# Fitting a helical minibinder to a PilZ surface

How does a helix grip a surface where greasy side chains sit right beside charged ones? It has to cover the hydrophobic patches without stranding a charge, its own or its partner's, away from water. That is the problem on this target, a type IV pilus assembly PilZ protein from Gammaproteobacteria.

The target: MSTSNDKRIHPRLIHRAPVLVVIPDSGKTERLQMQDFSSGGVFINCLNDTLPQIGDEIQIQTLEIEDAPVLDVKVVRVIPQKGFAVEFM

The starting binder, 87 residues in three helices: QNNFESFEEIFKEGKELIKAIKEGKNPREVFRKKIEVKRKTEDLIEEFYDELEEAEEEDDEEEIEILEEYLRKLTILQMIFNEISKQ

In silico complex, binder last:
Amino acid sequence: MSTSNDKRIHPRLIHRAPVLVVIPDSGKTERLQMQDFSSGGVFINCLNDTLPQIGDEIQIQTLEIEDAPVLDVKVVRVIPQKGFAVEFM
Amino acid sequence: QNNFESFEEIFKEGKELIKAIKEGKNPREVFRKKIEVKRKTEDLIEEFYDELEEAEEEDDEEEIEILEEYLRKLTILQMIFNEISKQ
């Protein structure tokens, strides 16, 4: 049972999950994968030649939950040929 | 099997709470329920990790895949709660 110091360390965080991403410049919606979930943000896998820029404000909506809220996020890191990280606003 | 029934209840409660927060209804009751659902989600995540450890010890690949799917859904629910809680 529980003890006074019974905090568990989760060996795995993450798995890829589908997400809709709305790119403001084109207005296009893309179905991508997000991973590395954290308290402040996520990493979105994207192999497109053109990636959003740091500072861009975009919208995301997880597909794992029916009628999930559309969330406003800000691009904070871009890794060419891999994707971009966002933070929640 | 108890944890899977708990998942269905928590996931349903979570979706209803997300909707209530976005609609701005009953802020005091919503605040209390948010704390309760957030704690239930955290507790269930720990229970599923316990089951995952057991499935990994038994090399039960089918059970591992099922538990990882449930954990993914709960982790995403937790992420949304954390973001919405800032409102």
């Amino acid at each position: 049972m529980s003890t006074s110091n019974d905090k568990r360390i989760h060996p795995r965080l993450i798995h890829r999950a589908p997400v809709l991403v709305v790119i403001p410049d084109s207005g296009k919606t893309e179905r991508l994968q997000m991973q590395d979930f954290s308290s402040g943000g996520v990493f979105i896998n994207c192999l497109n030649d053109t990636l959003p820029q740091i500072g861009d404000e975009i919208q995301i909506q997880t597909l794992e939950i029916e009628d999930a809220p559309v969330l406003d996020v800000k691009v904070v890191r871009v890794i060419p040929q891999k994707g971009f990280a966002v933070e929640f606003m | 099997q108890n944890n899977f029934e708990s998942f269905e209840e928590i996931f349903k409660e979570g979706k209803e709470l997300i909707k209530a927060i976005k609609e701005g209804k009953n802020p005091r009751e919503v605040f209390r329920k948010k704390i309760e659902v957030k704690r239930k989600t955290e507790d269930l995540i720990e229970e599923f990790y316990d089951e995952l450890e057991e499935a990994e010890e038994e090399d039960d690949e089918e059970e591992i895949e099922i538990l990882e799917e449930y954990l993914r859904k709960l982790t995403i629910l937790q992420m949304i709660f954390n973001e919405i809680s800032k409102q």

At the outset, the binder's third helix lies across the target's Phe37, Ile65, Pro69 and Phe88, with the other two helices touching the edges. Each candidate mutates the reference, the best binder so far, and is compared with it. All structures and binding effects here are predicted by computation, and none is measured.

## 1. What does a proline do at position 72?

R72P ranks about level with the reference and is not kept. Arg72, in helix 3, touches the target's His15 and Ala17 and forms a salt bridge with its Glu64. Proline gives up the bridge and rests against the target's Leu13, His15 and Phe37. Other contacts come and go, so new interactions may offset the losses.

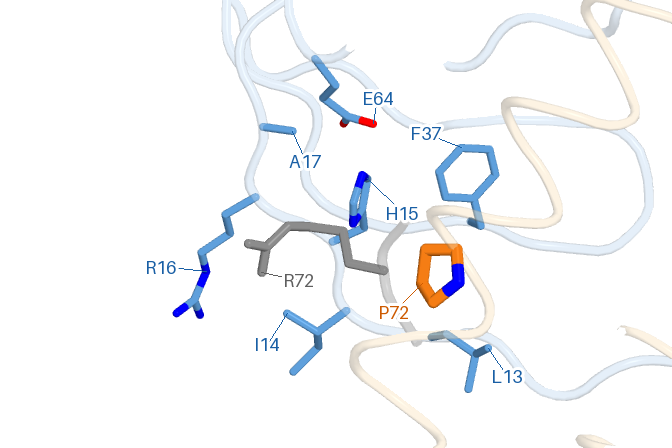
R72P near target Leu13, His15, Phe37 and Glu64, with the old side chain gray, the new one orange and target residues blue. The close-ups each come from a single predicted structure, whose polar contacts are dashed; a bond that most other predictions lack is treated as absent in the text.

## 2. How do a smaller residue at 18 and an acid at 52 fare?

I18V+L52E ranks far lower, with no reliable placement on the target. Valine shortens a helix 1 contact with the target's Pro69. Leu52, in helix 2, has no consistent target contact, but a charge there might disturb the binder's own packing. Either could be responsible.

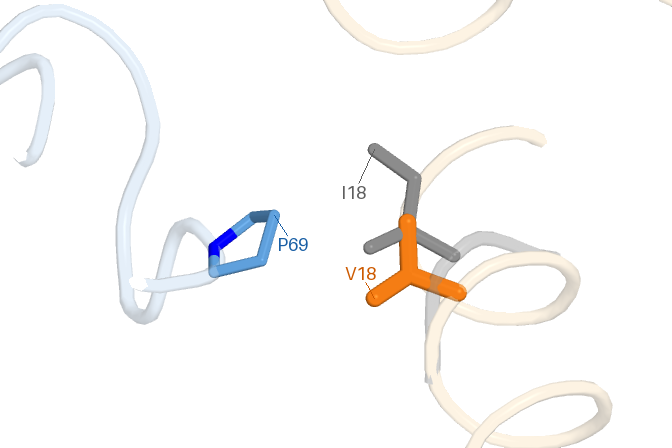
I18V, overlaid on the earlier pose, beside target Pro69.

## 3. What follows from lysine at 69 and serine at 80?

Predicted binding is much weaker for E69K+I80S, and the pose is uncertain. Both mutations are in helix 3. The binder's Glu69 makes no lasting target contact, whereas Ile80 sits on the target's Pro69. Small, polar serine probably covers that ring poorly, though the charge reversal may also matter.

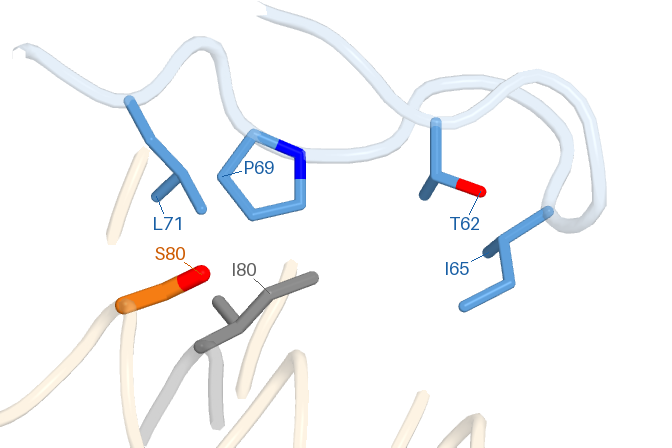
I80S among target Thr62, Ile65, Pro69 and Leu71.

## 4. What happens when two salt-bridging residues change?

D50P+R72K is predicted to bind more weakly. Lys72 keeps the bridge to the target's Glu64 and the contact with its His15, but loses its Ala17. Pro50 gives up the aspartate's bridge to the target's Arg8 and may strain helix 2, since proline cannot donate a backbone hydrogen bond.

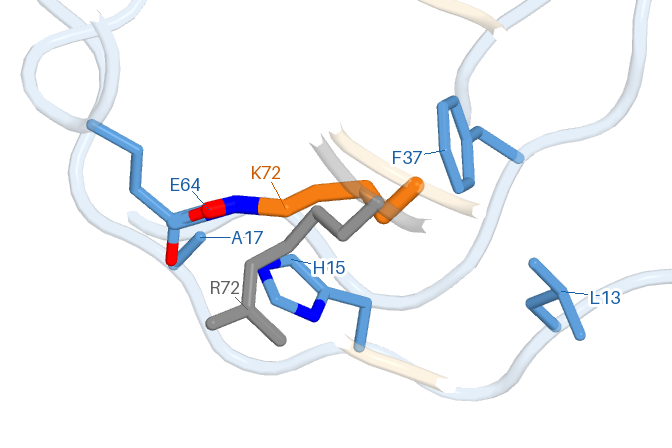
R72K near target His15, Ala17 and Glu64, with the old binder overlaid on the new pose.

## 5. How does glutamine compare with isoleucine at 80?

I80Q ranks far lower, and no convincing complex emerges. This single mutation puts an amide where hydrocarbon meets the target's Pro69. Glutamine is not short of length, so together with the serine result it suggests that this position needs a nonpolar side chain.

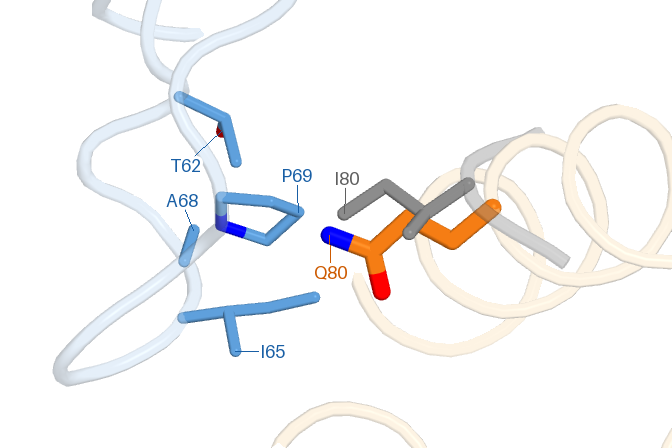
I80Q, overlaid on the earlier pose, near target Ile65 and Pro69.

## 6. What is one carbon worth at position 45?

With I45V, predicted binding is weaker and the placement becomes doubtful. Ile45, in helix 2, only grazes the target's His10, so the contacts do not explain the drop. It may help support the binder's fold.

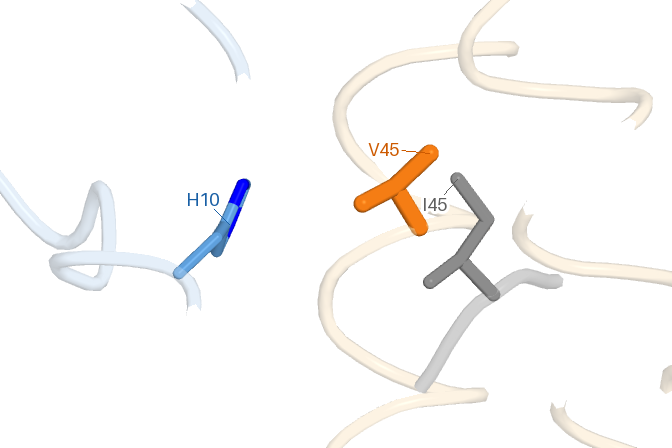
I45V beside target His10.

## 7. Does position 11 care about an aromatic ring?

F11I leaves the ranking essentially unchanged and is not adopted. Phe11, in helix 1, rests on the target's Ile65, which isoleucine hardly reaches. Perhaps in compensation, the binder's Lys15 and Tyr49 gain hydrogen bonds to the target's backbone, and its Lys73 meets the target's Glu64.

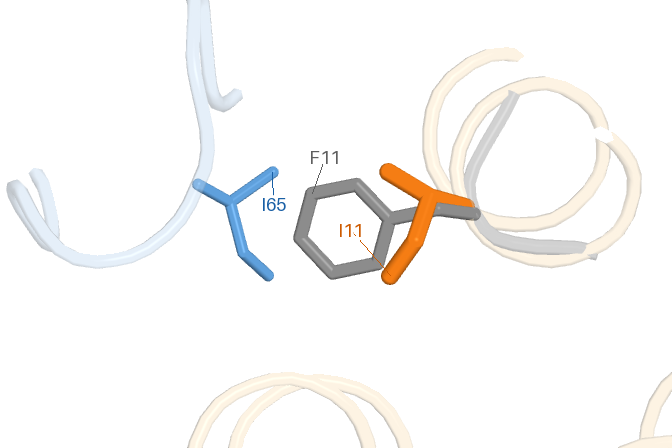
F11I beside target Ile65, with the old binder overlaid on the new pose.

## 8. What if the ring sits at 77 instead?

F11I+L77Y ranks lower and lacks a dependable pose. Phe11 and helix 3's Leu77 both touch the target's Ile65. Because F11I alone is neutral, suspicion falls on tyrosine, which may be too bulky for leucine's place, at least alongside Ile11.

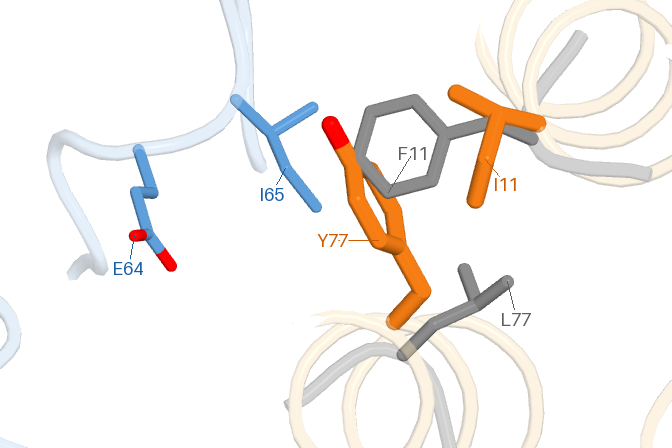
L77Y and F11I near target Glu64 and Ile65.

## 9. How do aromatics behave in place of two charges?

K15F+E46Y is predicted to bind much more weakly, in no well-defined position. Lys15, in helix 1, lies against the target's Ile65, while Glu46, in helix 2, brushes its His10. Rigid rings may suit these edges less well than flexible, charged side chains, but the two effects cannot be separated.

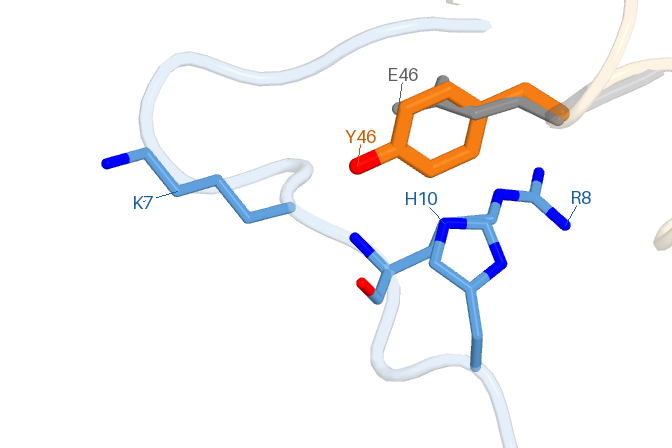
E46Y, overlaid on the earlier pose, near target Lys7, Arg8 and His10.

## 10. What do two conservative swaps do?

K22R+I76L ranks lower, and its pose is unresolved. Lys22, in helix 1, has no persistent target contact. Ile76, in helix 3, nestles among the target's Met34, Phe37, Thr62, Glu64 and Ile65. Leucine branches differently and may fit that snug site badly, although it is not tested alone.

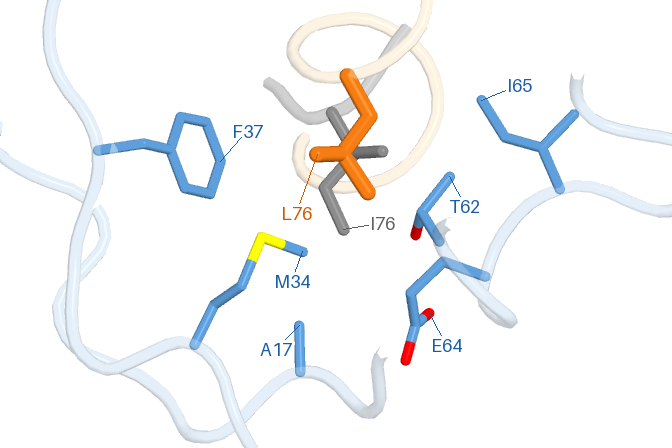
I76L among target Met34, Phe37, Thr62, Glu64 and Ile65.

## 11. What comes of making 49 and 72 less polar?

Predicted binding is weaker for Y49F+R72I, with no trustworthy pose. Tyr49, in helix 2, leans on the target's His10 and Pro11, and phenylalanine removes its hydroxyl. Isoleucine cannot pair with the target's Glu64, but neither can the tolerated Pro72, so losing that bridge is an incomplete explanation.

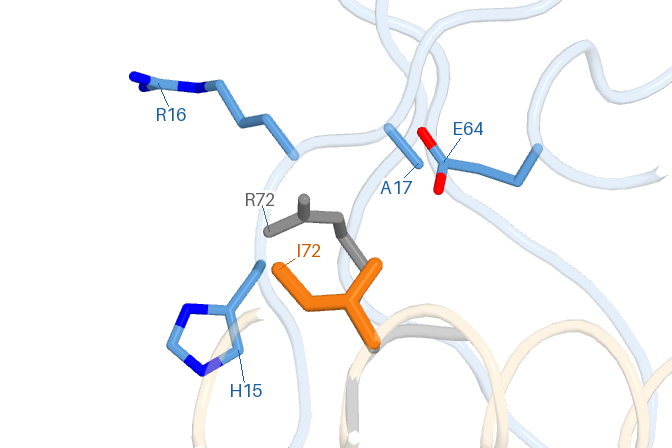
R72I, overlaid on the earlier pose, near target His15, Ala17 and Glu64.

## 12. How does phenylalanine at 49 fare with another partner?

Y49F+E56Q ranks far lower, again without a clear placement. Glu56, in helix 2, makes no regular target contact. Both candidates carrying Phe49 fall behind, which suggests that the tyrosine hydroxyl matters, though neither isolates it.

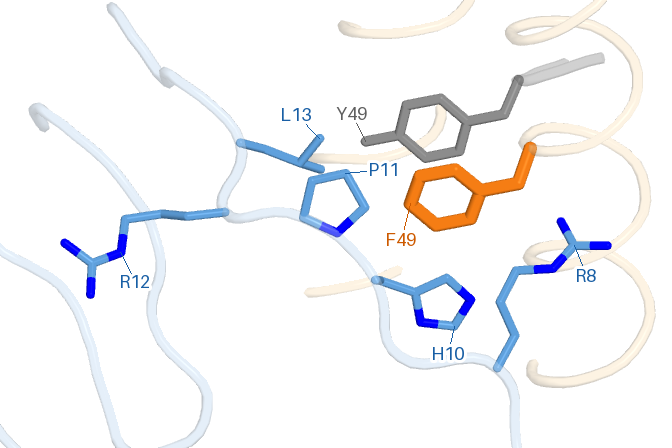
Y49F near target His10, Pro11 and Leu13.

## 13. What does trimming position 83 to alanine do?

E83A is predicted to bind more tightly and becomes the reference. Glu83, in helix 3, presses on the target's Leu71 and Phe88. Alanine keeps both contacts, probably sparing the cost of holding a carboxylate against hydrocarbon. The binder's Gln87 also gains a hydrogen bond to the backbone of the target's Asp72 and a contact with its Met89.

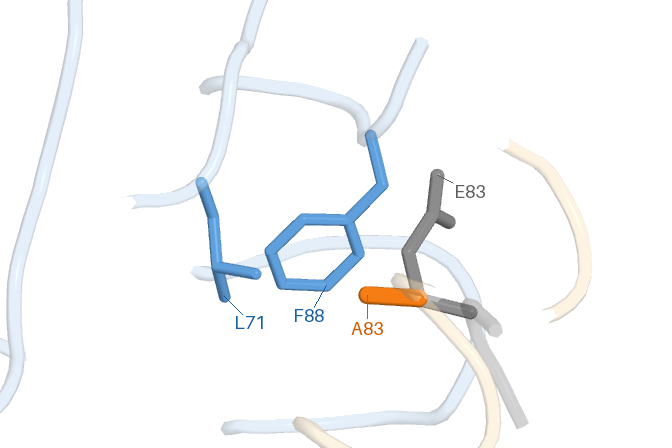
E83A near target Leu71 and Phe88, with the old binder overlaid on the new pose.

## 14. What about tyrosine at 11 and leucine at 84?

F11Y+I84L ranks higher, and both mutations carry forward. Tyr11 preserves the ring's contact with the target's Ile65. In helix 3, Ile84 only skims the target's Pro69 and Leu71, whereas leucine settles onto Leu71. The binder's Lys73 also gains a salt bridge and a backbone hydrogen bond with the target's Glu64. Closer packing plausibly helps, but neither mutation can claim sole credit.

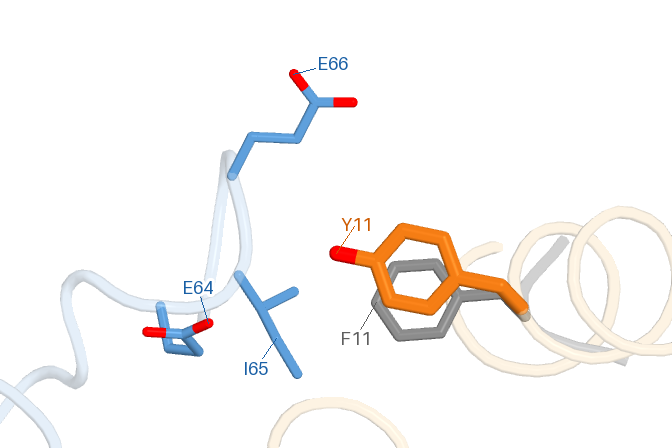
F11Y near target Glu64, Ile65 and Glu66.

## 15. Do mutations away from the interface register?

E8M+K34Y makes no appreciable difference to the ranking, so the reference stands. Neither position, in helices 1 and 2 respectively, holds a target contact before or after. The binder's Lys15 slips off the target's Ile65 without evident cost.

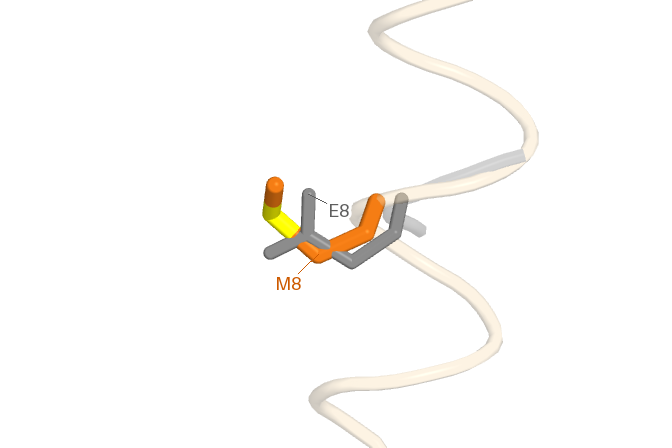
E8M, with no target residue close enough to draw.

## 16. What happens with an acid at 22 and leucine at 80?

Predicted binding is stronger for K22E+I80L, the new reference. Glu22 lies against the target's Pro69, which lysine scarcely reaches. Leu80 keeps that same Pro69 contact and adds the target's Leu71, consistent with a nonpolar preference here. The binder's Tyr11 now hydrogen-bonds to the target's Glu66. How the two mutations share the gain is unknown.

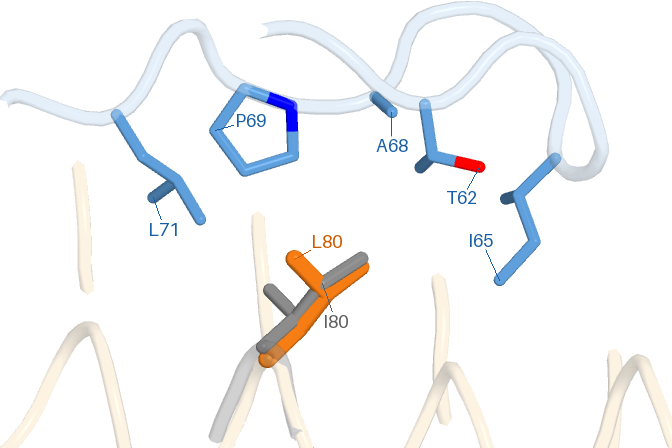
I80L among target Ile65, Pro69 and Leu71.

## 17. How do proline at 18 and glutamate at 87 fare?

I18P+Q87E ranks far lower and cannot be placed reliably. Proline replaces a contact with the target's Pro69 and may distort helix 1. Gln87, at the binder's tip, lightly touches the target's Leu71, Asp72 and Met89, so an acid there could be repelled by the aspartate.

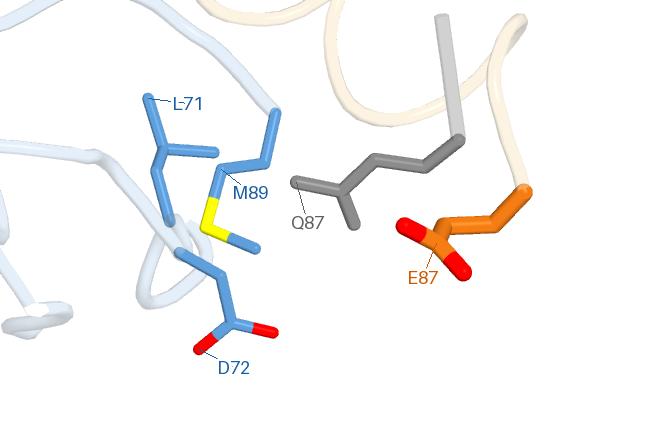
Q87E near target Leu71, Asp72 and Met89.

## 18. What does arginine do at position 11?

Y11R is predicted to bind far more weakly, despite the acids nearby. Arginine still touches the target's Ile65 but loses the hydrogen bond to its Glu66. The binder's Lys15 leaves both for the target's Asp67, and its Tyr49 shifts from the target's Ile14 to His10. With phenylalanine, isoleucine and tyrosine all tolerated, this position seems to prefer uncharged, largely hydrophobic residues.

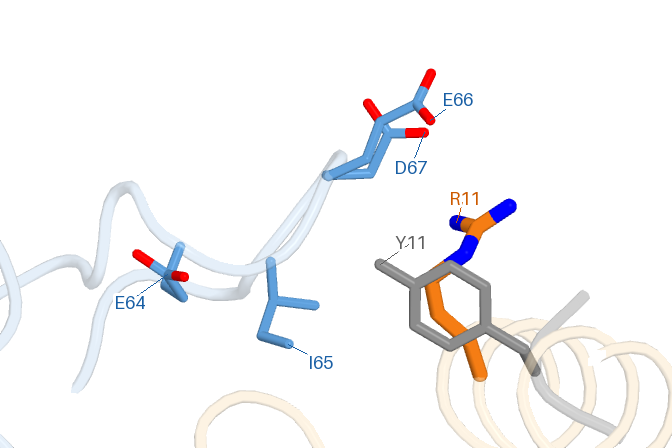
Y11R near target Ile65, Glu66 and Asp67.

## 19. What do smaller side chains at 49 and 52 do?

Y49I+L52A ranks lower and is set aside. In the reference, Tyr49 rests on the target's Ile14 and Leu52 grazes it. Their replacements only brush the target's Ile9 and Leu13, respectively. The binder's Glu68 also loses the target's Ile14, and two polar links to its Glu66 vanish. A couple of new contacts from helix 3 apparently cannot compensate.

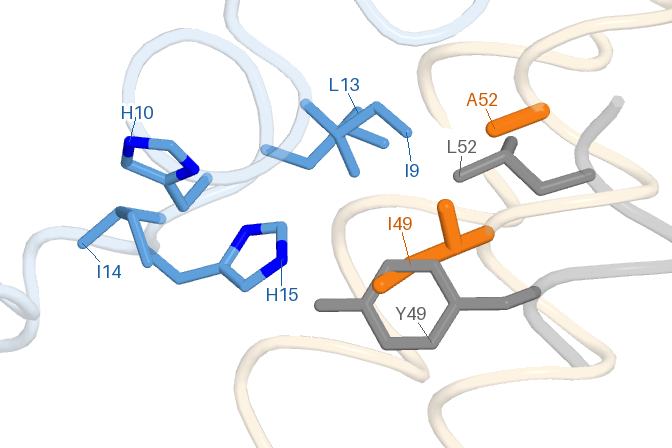
Y49I and L52A near target Ile9, Leu13 and Ile14.

## What the target wants

The best design overall is candidate 16, carrying F11Y+K22E+I80L+E83A+I84L. It ranks far higher than the start, and its interface is predicted with confidence.

Its sequence: QNNFESFEEIYKEGKELIKAIEEGKNPREVFRKKIEVKRKTEDLIEEFYDELEEAEEEDDEEEIEILEEYLRKLTILQMLFNALSKQ

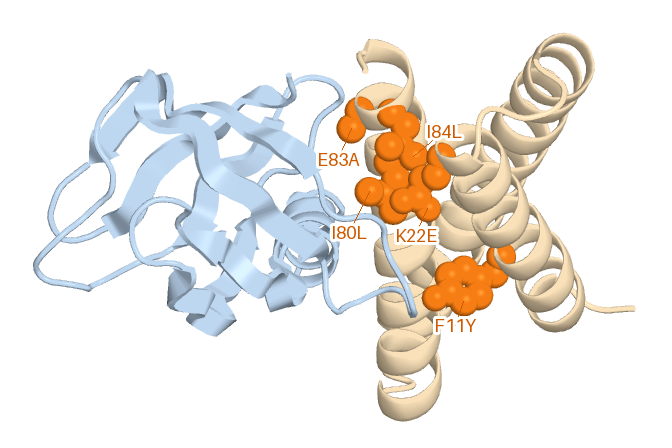
The final complex, with the target pale blue, the binder pale orange and side chains that differ from the start as orange spheres.

The predictions favor a mostly nonpolar face on helix 3. The binder's Ile76 fills the site between the target's Met34, Phe37, Thr62, Glu64 and Ile65, flanked by Thr75, Leu77 and Met79. Leucines at 80 and 84 cover the target's Pro69 and Leu71, while a small, uncharged residue at 83 suits its Leu71 and Phe88. Single mutations support two of these choices: avoid a polar residue at 80, and prefer alanine to glutamate at 83.

Around that core, the favored design pairs the binder's Arg72 and Lys73 with the target's Glu64, though the bridge from 72 appears negotiable. The binder's Tyr11 and Lys15 each combine packing on the target's Ile65 with a polar link to its Glu66. From the binder's side, Ile18 and Glu22 help enclose the target's Pro69, and Tyr49 covers its Ile14.

The predictions argue against arginine at 11 and valine at 45. With less certainty, since the mutations come in pairs, they also discourage replacing Ile18, Tyr49 or Ile76, enlarging Leu77, or putting proline at 18 or 50.